# Designing a minibinder against a Bradyrhizobium cytochrome

The target is a c-type cytochrome, or possibly one domain of it, from an unclassified Bradyrhizobium.

Target sequence: MPRPAGAQDAGEDEAKVAKGQTTYAERCSHCHGFNMINSGAVVPDLRRFPDDKDRFFNTVKQGKNNRMPPWSDILNDDDIGAVWAYVSSQRKP

The starting binder has 84 residues: SPAGAGGLSAAEKAAKLAELRLRRKQALRKNRAILRRYRRRLRRTPKGDRKKRRSIRRKIRLFRNAERLMLAKFKAEIAAVKAQ

This is the structural model for those sequences.
Amino acid sequence: MPRPAGAQDAGEDEAKVAKGQTTYAERCSHCHGFNMINSGAVVPDLRRFPDDKDRFFNTVKQGKNNRMPPWSDILNDDDIGAVWAYVSSQRKP
Amino acid sequence: SPAGAGGLSAAEKAAKLAELRLRRKQALRKNRAILRRYRRRLRRTPKGDRKKRRSIRRKIRLFRNAERLMLAKFKAEIAAVKAQ
């Protein structure tokens, strides 16, 4: 039997966030800090990244400010989308 | 623990340092693997293809900068744990 749409969405959201946390830990945490915790002095505190998915994708793919390297050859769209889900789940007000 | 609210026990400090050093080792290995792939790609790109070679050199430069940034971050984090 198919799951109710709400339950499928919730389970898929949780799975996507978990994948994002794993990808973040593997690829992003080395600069941005474990669990996104950093001072913001050297690299951005991603918990404060604006709710702008397209901007996030472009920044990760293309790099930024000659400091963040481009990740498009290494992370696919599904990977970046999962990281976005994780970042969004931890957004600070 | 005899440490105050702002201090770490010797065991906590040792565990944090071990984890930071492992993360640093893993980060360097992954970043150096990325650099090796781009350096190999550059060697295989015809010297006449100047646009493609410039693009690859930019990526090498940026991942080298990322390596320097992550090493500086780990150095600061390790020093902060030692000071606690």

The site consists mostly of target loops: a histidine loop around H30 and C31, a stretch from N38 to V43, and a run from N66 to I74 that includes two prolines, W71 and the acidic D73. Two binder helices lie against it. Every structure and binding effect described here is computed, and none is measured.

## The prolines and their neighbours

Trial 1. What happens if the binder's second helix takes F63Y and K73F together?

Prediction: The pair is expected to hurt. Y63 hydrogen-bonds to the backbone of target P70 but gives up the packing against W71 and I74. F73 trades lysine's hydrogen bond to the target H30 backbone for broader contact along that loop. This trial alone cannot separate the two effects.

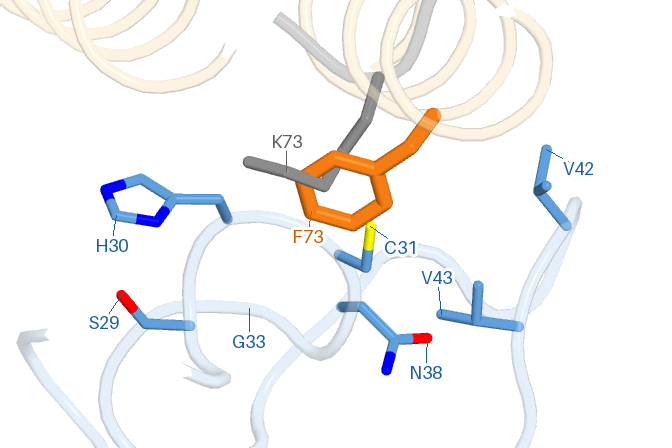
K73F near target H30, C31 and V43, with the old side chain gray, the new one orange and target residues blue. Throughout, dashed lines are the polar contacts of just the one model drawn; some don't hold up in repeat predictions, and the text doesn't count them.

Trial 2. What does F63Y do by itself?

Prediction: The modelled interaction gets weaker. Tyrosine again bonds to the target P70 backbone and this time keeps W71, but still loses I74. The added hydroxyl may pull the ring away from its best nonpolar fit.

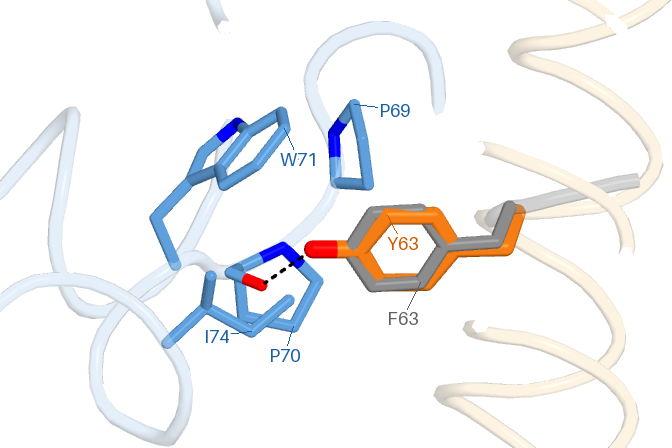
F63Y beside target P69, P70, W71 and I74.

Trial 3. How does the binder fare with Y38R in its first helix and M70Y in its second?

Prediction: It is expected to be a much weaker binder. R38 forms a salt bridge with target D73, but binder K59 loses its own, and binder F63 loses target I74. Y70 meets target H30 and C31, as methionine did. Arginine may simply displace an existing charge partner, though either change could be responsible.

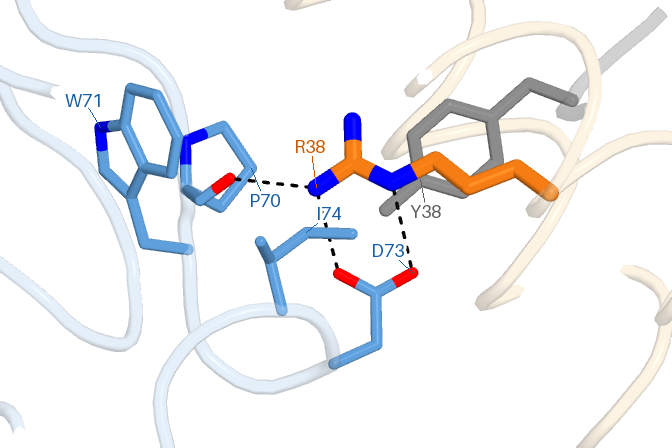
Y38R with target P70, W71, D73 and I74.

Trial 4. What follows from L62I and L69P, both in the second helix?

Prediction: These changes are expected to hurt badly. The leucines lay against target N66, P69 and P70, and against V42, respectively. The variant cannot be placed reliably on the target, so its contacts are unknown. Proline lacks the backbone NH a helix needs, making distortion a plausible cause.

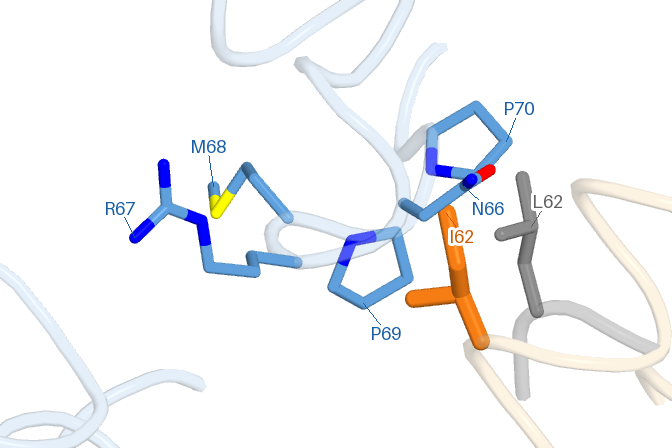
L62I near target N66, P69 and P70.

Trial 5. And if L62K, F63V and V81L arrive together?

Prediction: The modelled interaction gets far weaker. Again no dependable binding arrangement emerges. Binder V81 had no lasting contact, whereas L62 and F63 covered the target's prolines. Replacing them with a charge and a smaller side chain probably undermines that nonpolar packing.

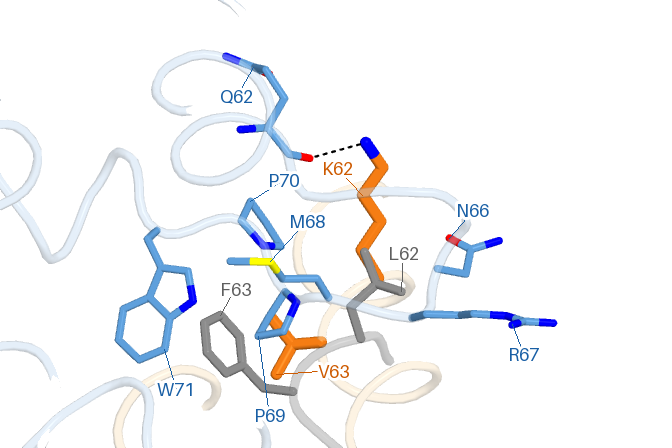
L62K and F63V near target N66, P69, P70 and W71.

## The flanks of the site

Trial 6. What comes of making two binder side chains less polar, with Y38F and K73M?

Prediction: A weaker binder is expected. Both keep their packing, but position 38 loses its hydrogen bond to target D73, and position 73 its bond to the target H30 backbone. The likely cost is giving up polar bonds without gaining new contacts.

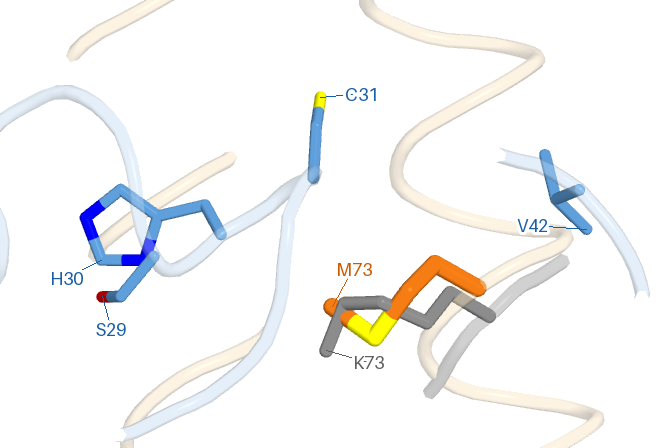
K73M beside target S29, H30, C31 and V42.

Trial 7. How do A27V and K30W affect the first helix?

Prediction: Together they are expected to hurt considerably. V27 touches target H30, as alanine did. W30 reaches target R27 and W71 but abandons lysine's salt bridge with E26, while binder I34 loses W71. Lost charge pairing and crowding could both contribute.

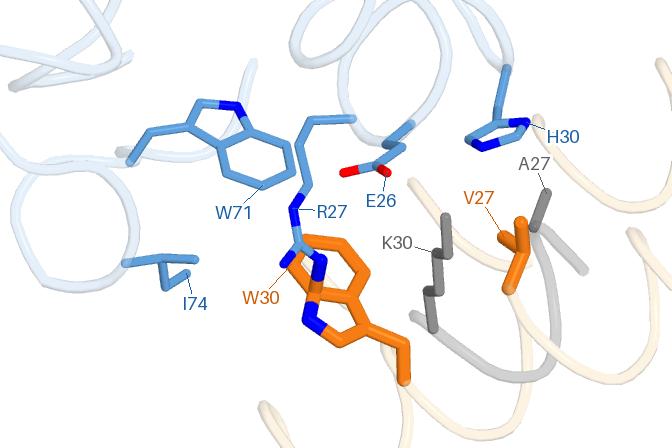
K30W and A27V near target E26, R27, H30 and W71.

Trial 8. What about A3L, in the binder's opening loop, with L69V?

Prediction: The modelled interaction gets stronger, and both changes are carried forward. Position 3 makes no lasting contact either way. At position 69, the shorter valine rests against target R67, where leucine met V42. That shift is the likelier explanation, although it is not tested alone.

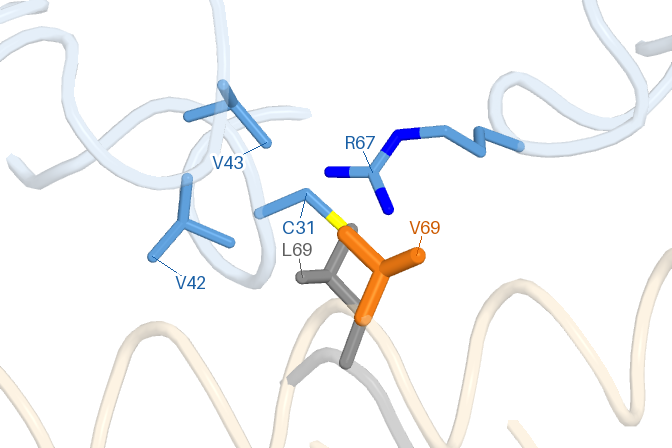
L69V among target C31, V42, V43 and R67.

Trial 9. What do R37N and F74M, one in each helix, do to the best design so far?

Prediction: They are expected to hurt. N37 loses arginine's faint contact with target I74, and M74 only grazes target H30, as phenylalanine did. Binder K73 also loses its hydrogen bond to the H30 backbone, suggesting that peripheral residues can influence their neighbours.

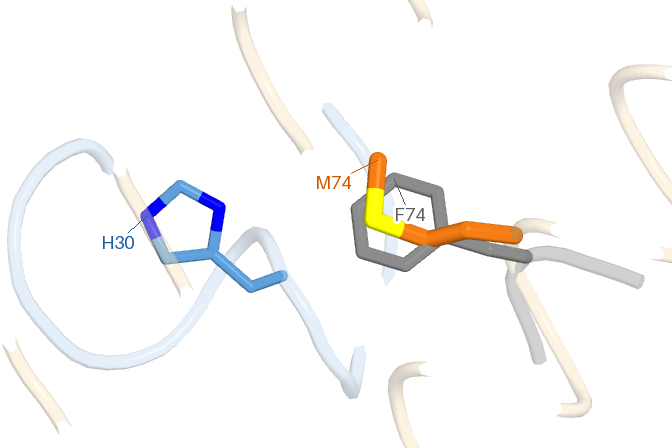
F74M next to target H30.

Trial 10. How do the conservative changes K30R and I34L play out?

Prediction: This variant is expected to be a far weaker binder. Position 30 still brushes target E26 and H30, and position 34 still meets W71 and I74. Binder V69 loses target R67, but the contacts hardly explain so large an effect.

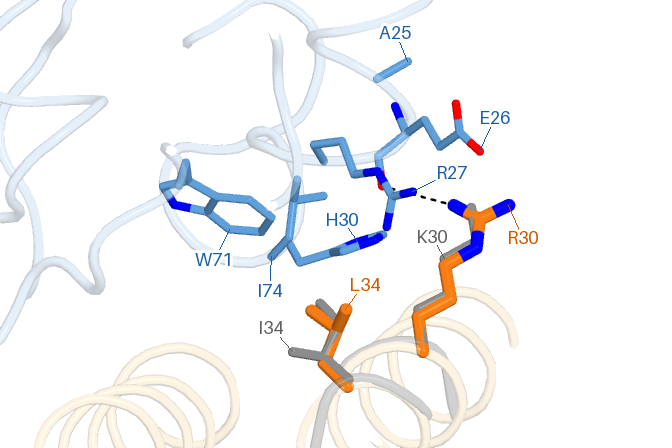
I34L and K30R near target E26, H30, W71 and I74.

Trial 11. What if one tyrosine leaves and another arrives, through Y38N and V69Y?

Prediction: The modelled interaction gets weaker. The shorter N38 scarcely reaches target D73 and loses the hydrogen bond. Y69 leaves target R67 for C31, V42 and V43. New hydrogen bonds from binder R58 and R61 to target Q62 and N66 apparently do not compensate.

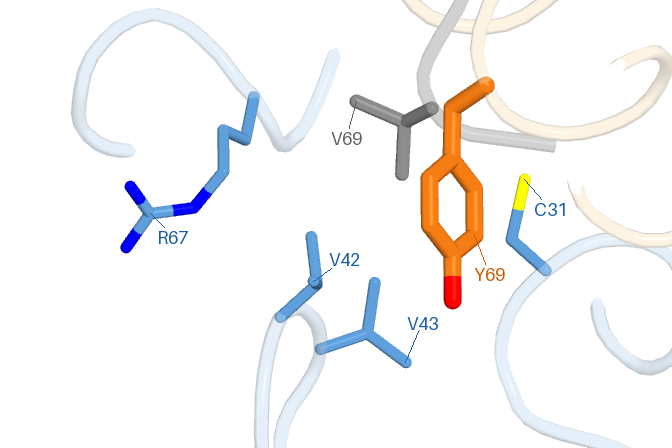
V69Y among target C31, V42, V43 and R67.

## The nonpolar patch and its rim

Trial 12. How does the site respond to a larger ring, F63W?

Prediction: This single change is expected to help, and it is carried forward. Tryptophan gives up target P70 but holds P69, W71 and I74, and binder K30 gains a hydrogen bond to the target E26 backbone. Binder I34 and M70 lose some packing. Unlike tyrosine, tryptophan keeps I74, so its broad face may fit this patch better.

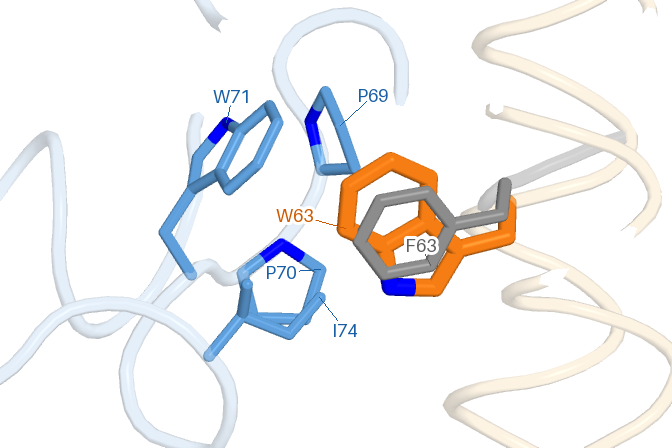
F63W beside target P69, P70, W71 and I74.

Trial 13. What is the effect of R23Q in the first helix, with A66N and A80R in the second?

Prediction: The modelled interaction gets much weaker. Q23 loses a faint contact with target F34, R80 just reaches target S39, and N66 sits against target P69, as alanine did. A polar amide may suit that proline poorly, but the contacts give no clear cause.

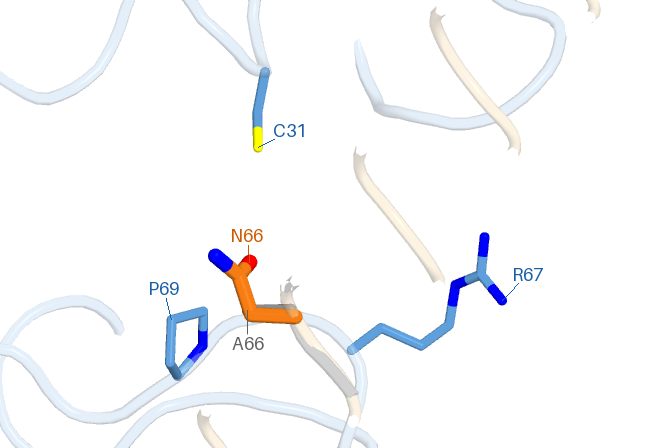
A66N near target C31, R67 and P69.

Trial 14. How do three polar residues fare, introduced by A27N, K73S and F74H?

Prediction: The set is expected to hurt. N27 keeps contact with target H30. S73 hydrogen-bonds to the target C31 backbone instead of H30's, which H74 takes over, and binder E77 bonds to target S39. Extra hydrogen bonds need not pay, since polar groups must shed water to form them.

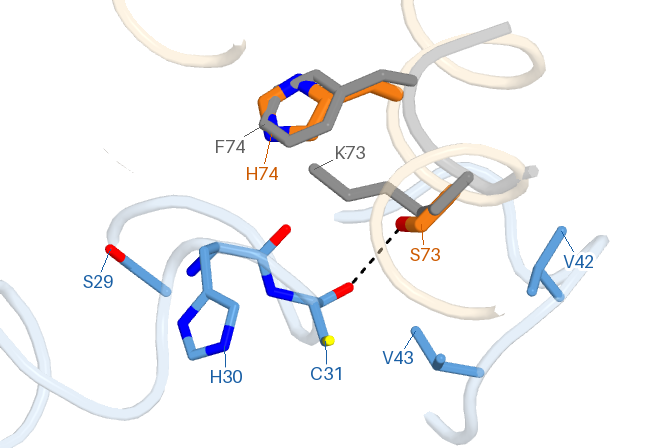
K73S and F74H near target H30, C31 and V42.

Trial 15. What happens with Q26G in the first helix and V69E in the second?

Prediction: A much weaker binder is expected. E69 forms a salt bridge with target R67, but G26 loses a slight contact with target H30, and binder K73 loses its bond to that residue's backbone. An exposed salt bridge may be worth little, and glycine can loosen a helix.

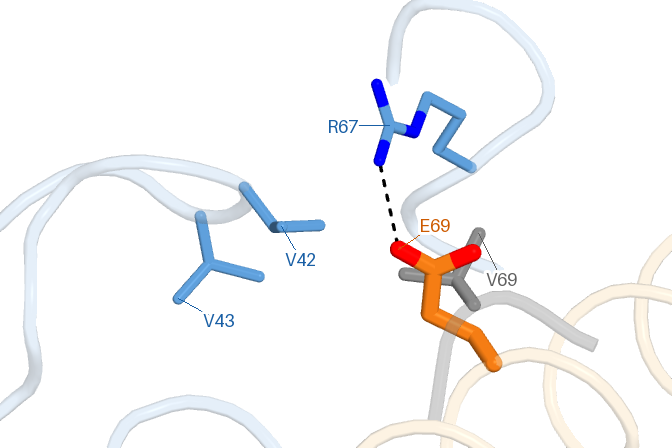
V69E with target V42, V43 and R67.

## The histidine loop

Trial 16. Where do A27G, A66N and K73F leave the design?

Prediction: The modelled interaction stays about the same, and the changes are not kept. G27 hydrogen-bonds through its backbone to target H30, while N66 remains against target P69. F73 loses lysine's hydrogen bond but spreads over target H30, C31, H32, N38, V42 and V43. Gains and costs may cancel.

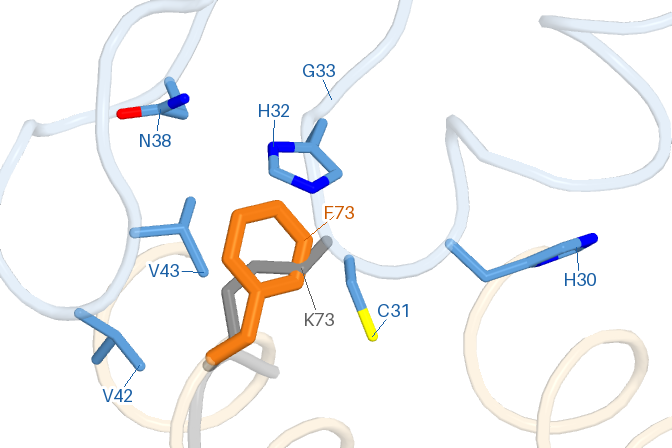
K73F among target H30, C31, H32, N38 and V43.

Trial 17. What if A27G and K73F come with R23Q instead?

Prediction: The combination is expected to help, and all three changes are carried forward. Q23 and G27 touch target H30 only lightly. F73 covers target H30 through G33, plus N38 and V43, while binder M70, A72 and E77 gain packing. The ring plausibly drives the gain, though it is never tested alone. The contrast with trial 16 suggests that A66N is a burden, or that R23Q contributes.

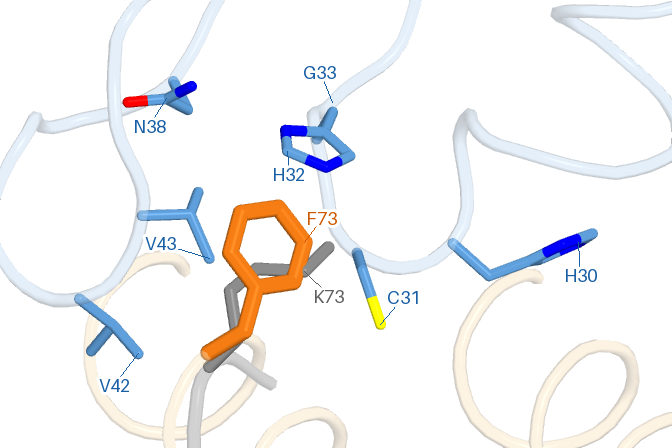
K73F with target H30, C31, H32, G33, N38 and V43.

Trial 18. What do W63F, N65G and F73Q do in the second helix?

Prediction: The modelled interaction gets weaker. F63 regains target P70, but G65 loses a hydrogen bond to the target N66 backbone, and Q73 touches only target C31 and V42. Trial 12 suggests that giving up tryptophan accounts for some of the loss, and reduced loop coverage may add to it.

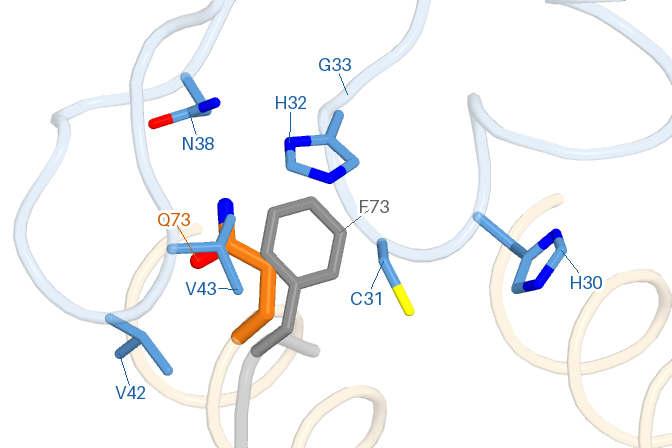
F73Q among target H30, C31, N38 and V42.

## What this target wants

The best design overall comes from trial 17 and carries A3L, R23Q, A27G, F63W, L69V and K73F. It is expected to be a much stronger binder than the start, and its interface is predicted with confidence.

Final sequence: SPLGAGGLSAAEKAAKLAELRLQRKQGLRKNRAILRRYRRRLRRTPKGDRKKRRSIRRKIRLWRNAERVMLAFFKAEIAAVKAQ

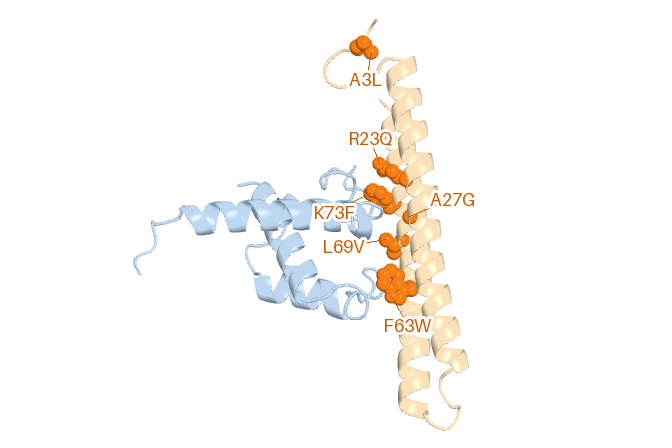
The final complex, with the target pale blue, the binder pale orange and side chains that differ from the start as orange spheres.

The predictions favor two aromatic anchors on the binder's second helix. Tryptophan at 63 covers target P69, W71 and I74, and has the clearest support because it is tested alone. Phenylalanine at 73 covers the histidine loop, and helps in combination with Q23 and G27.

Around these anchors, the favored design keeps nonpolar side chains: L62 and a small A66 at the target's prolines, I34 at target I74, a compact V69 at target R67, and M70 and F74 at target H30. Polar contacts complete the interface. Binder Y38 hydrogen-bonds to target D73, and R41 and K59 form salt bridges with it, while binder K30, N65 and E77 bond to target E26, N66 and S39, respectively.

The predictions argue against tyrosine at binder position 63. With less certainty, because the changes come in groups, they also discourage replacing Y38, K30 or L62, putting an amide at 66, and placing proline, glutamate or tyrosine at 69. At this site, a new hydrogen bond or salt bridge is not expected to help if it comes at the expense of contacts already in place.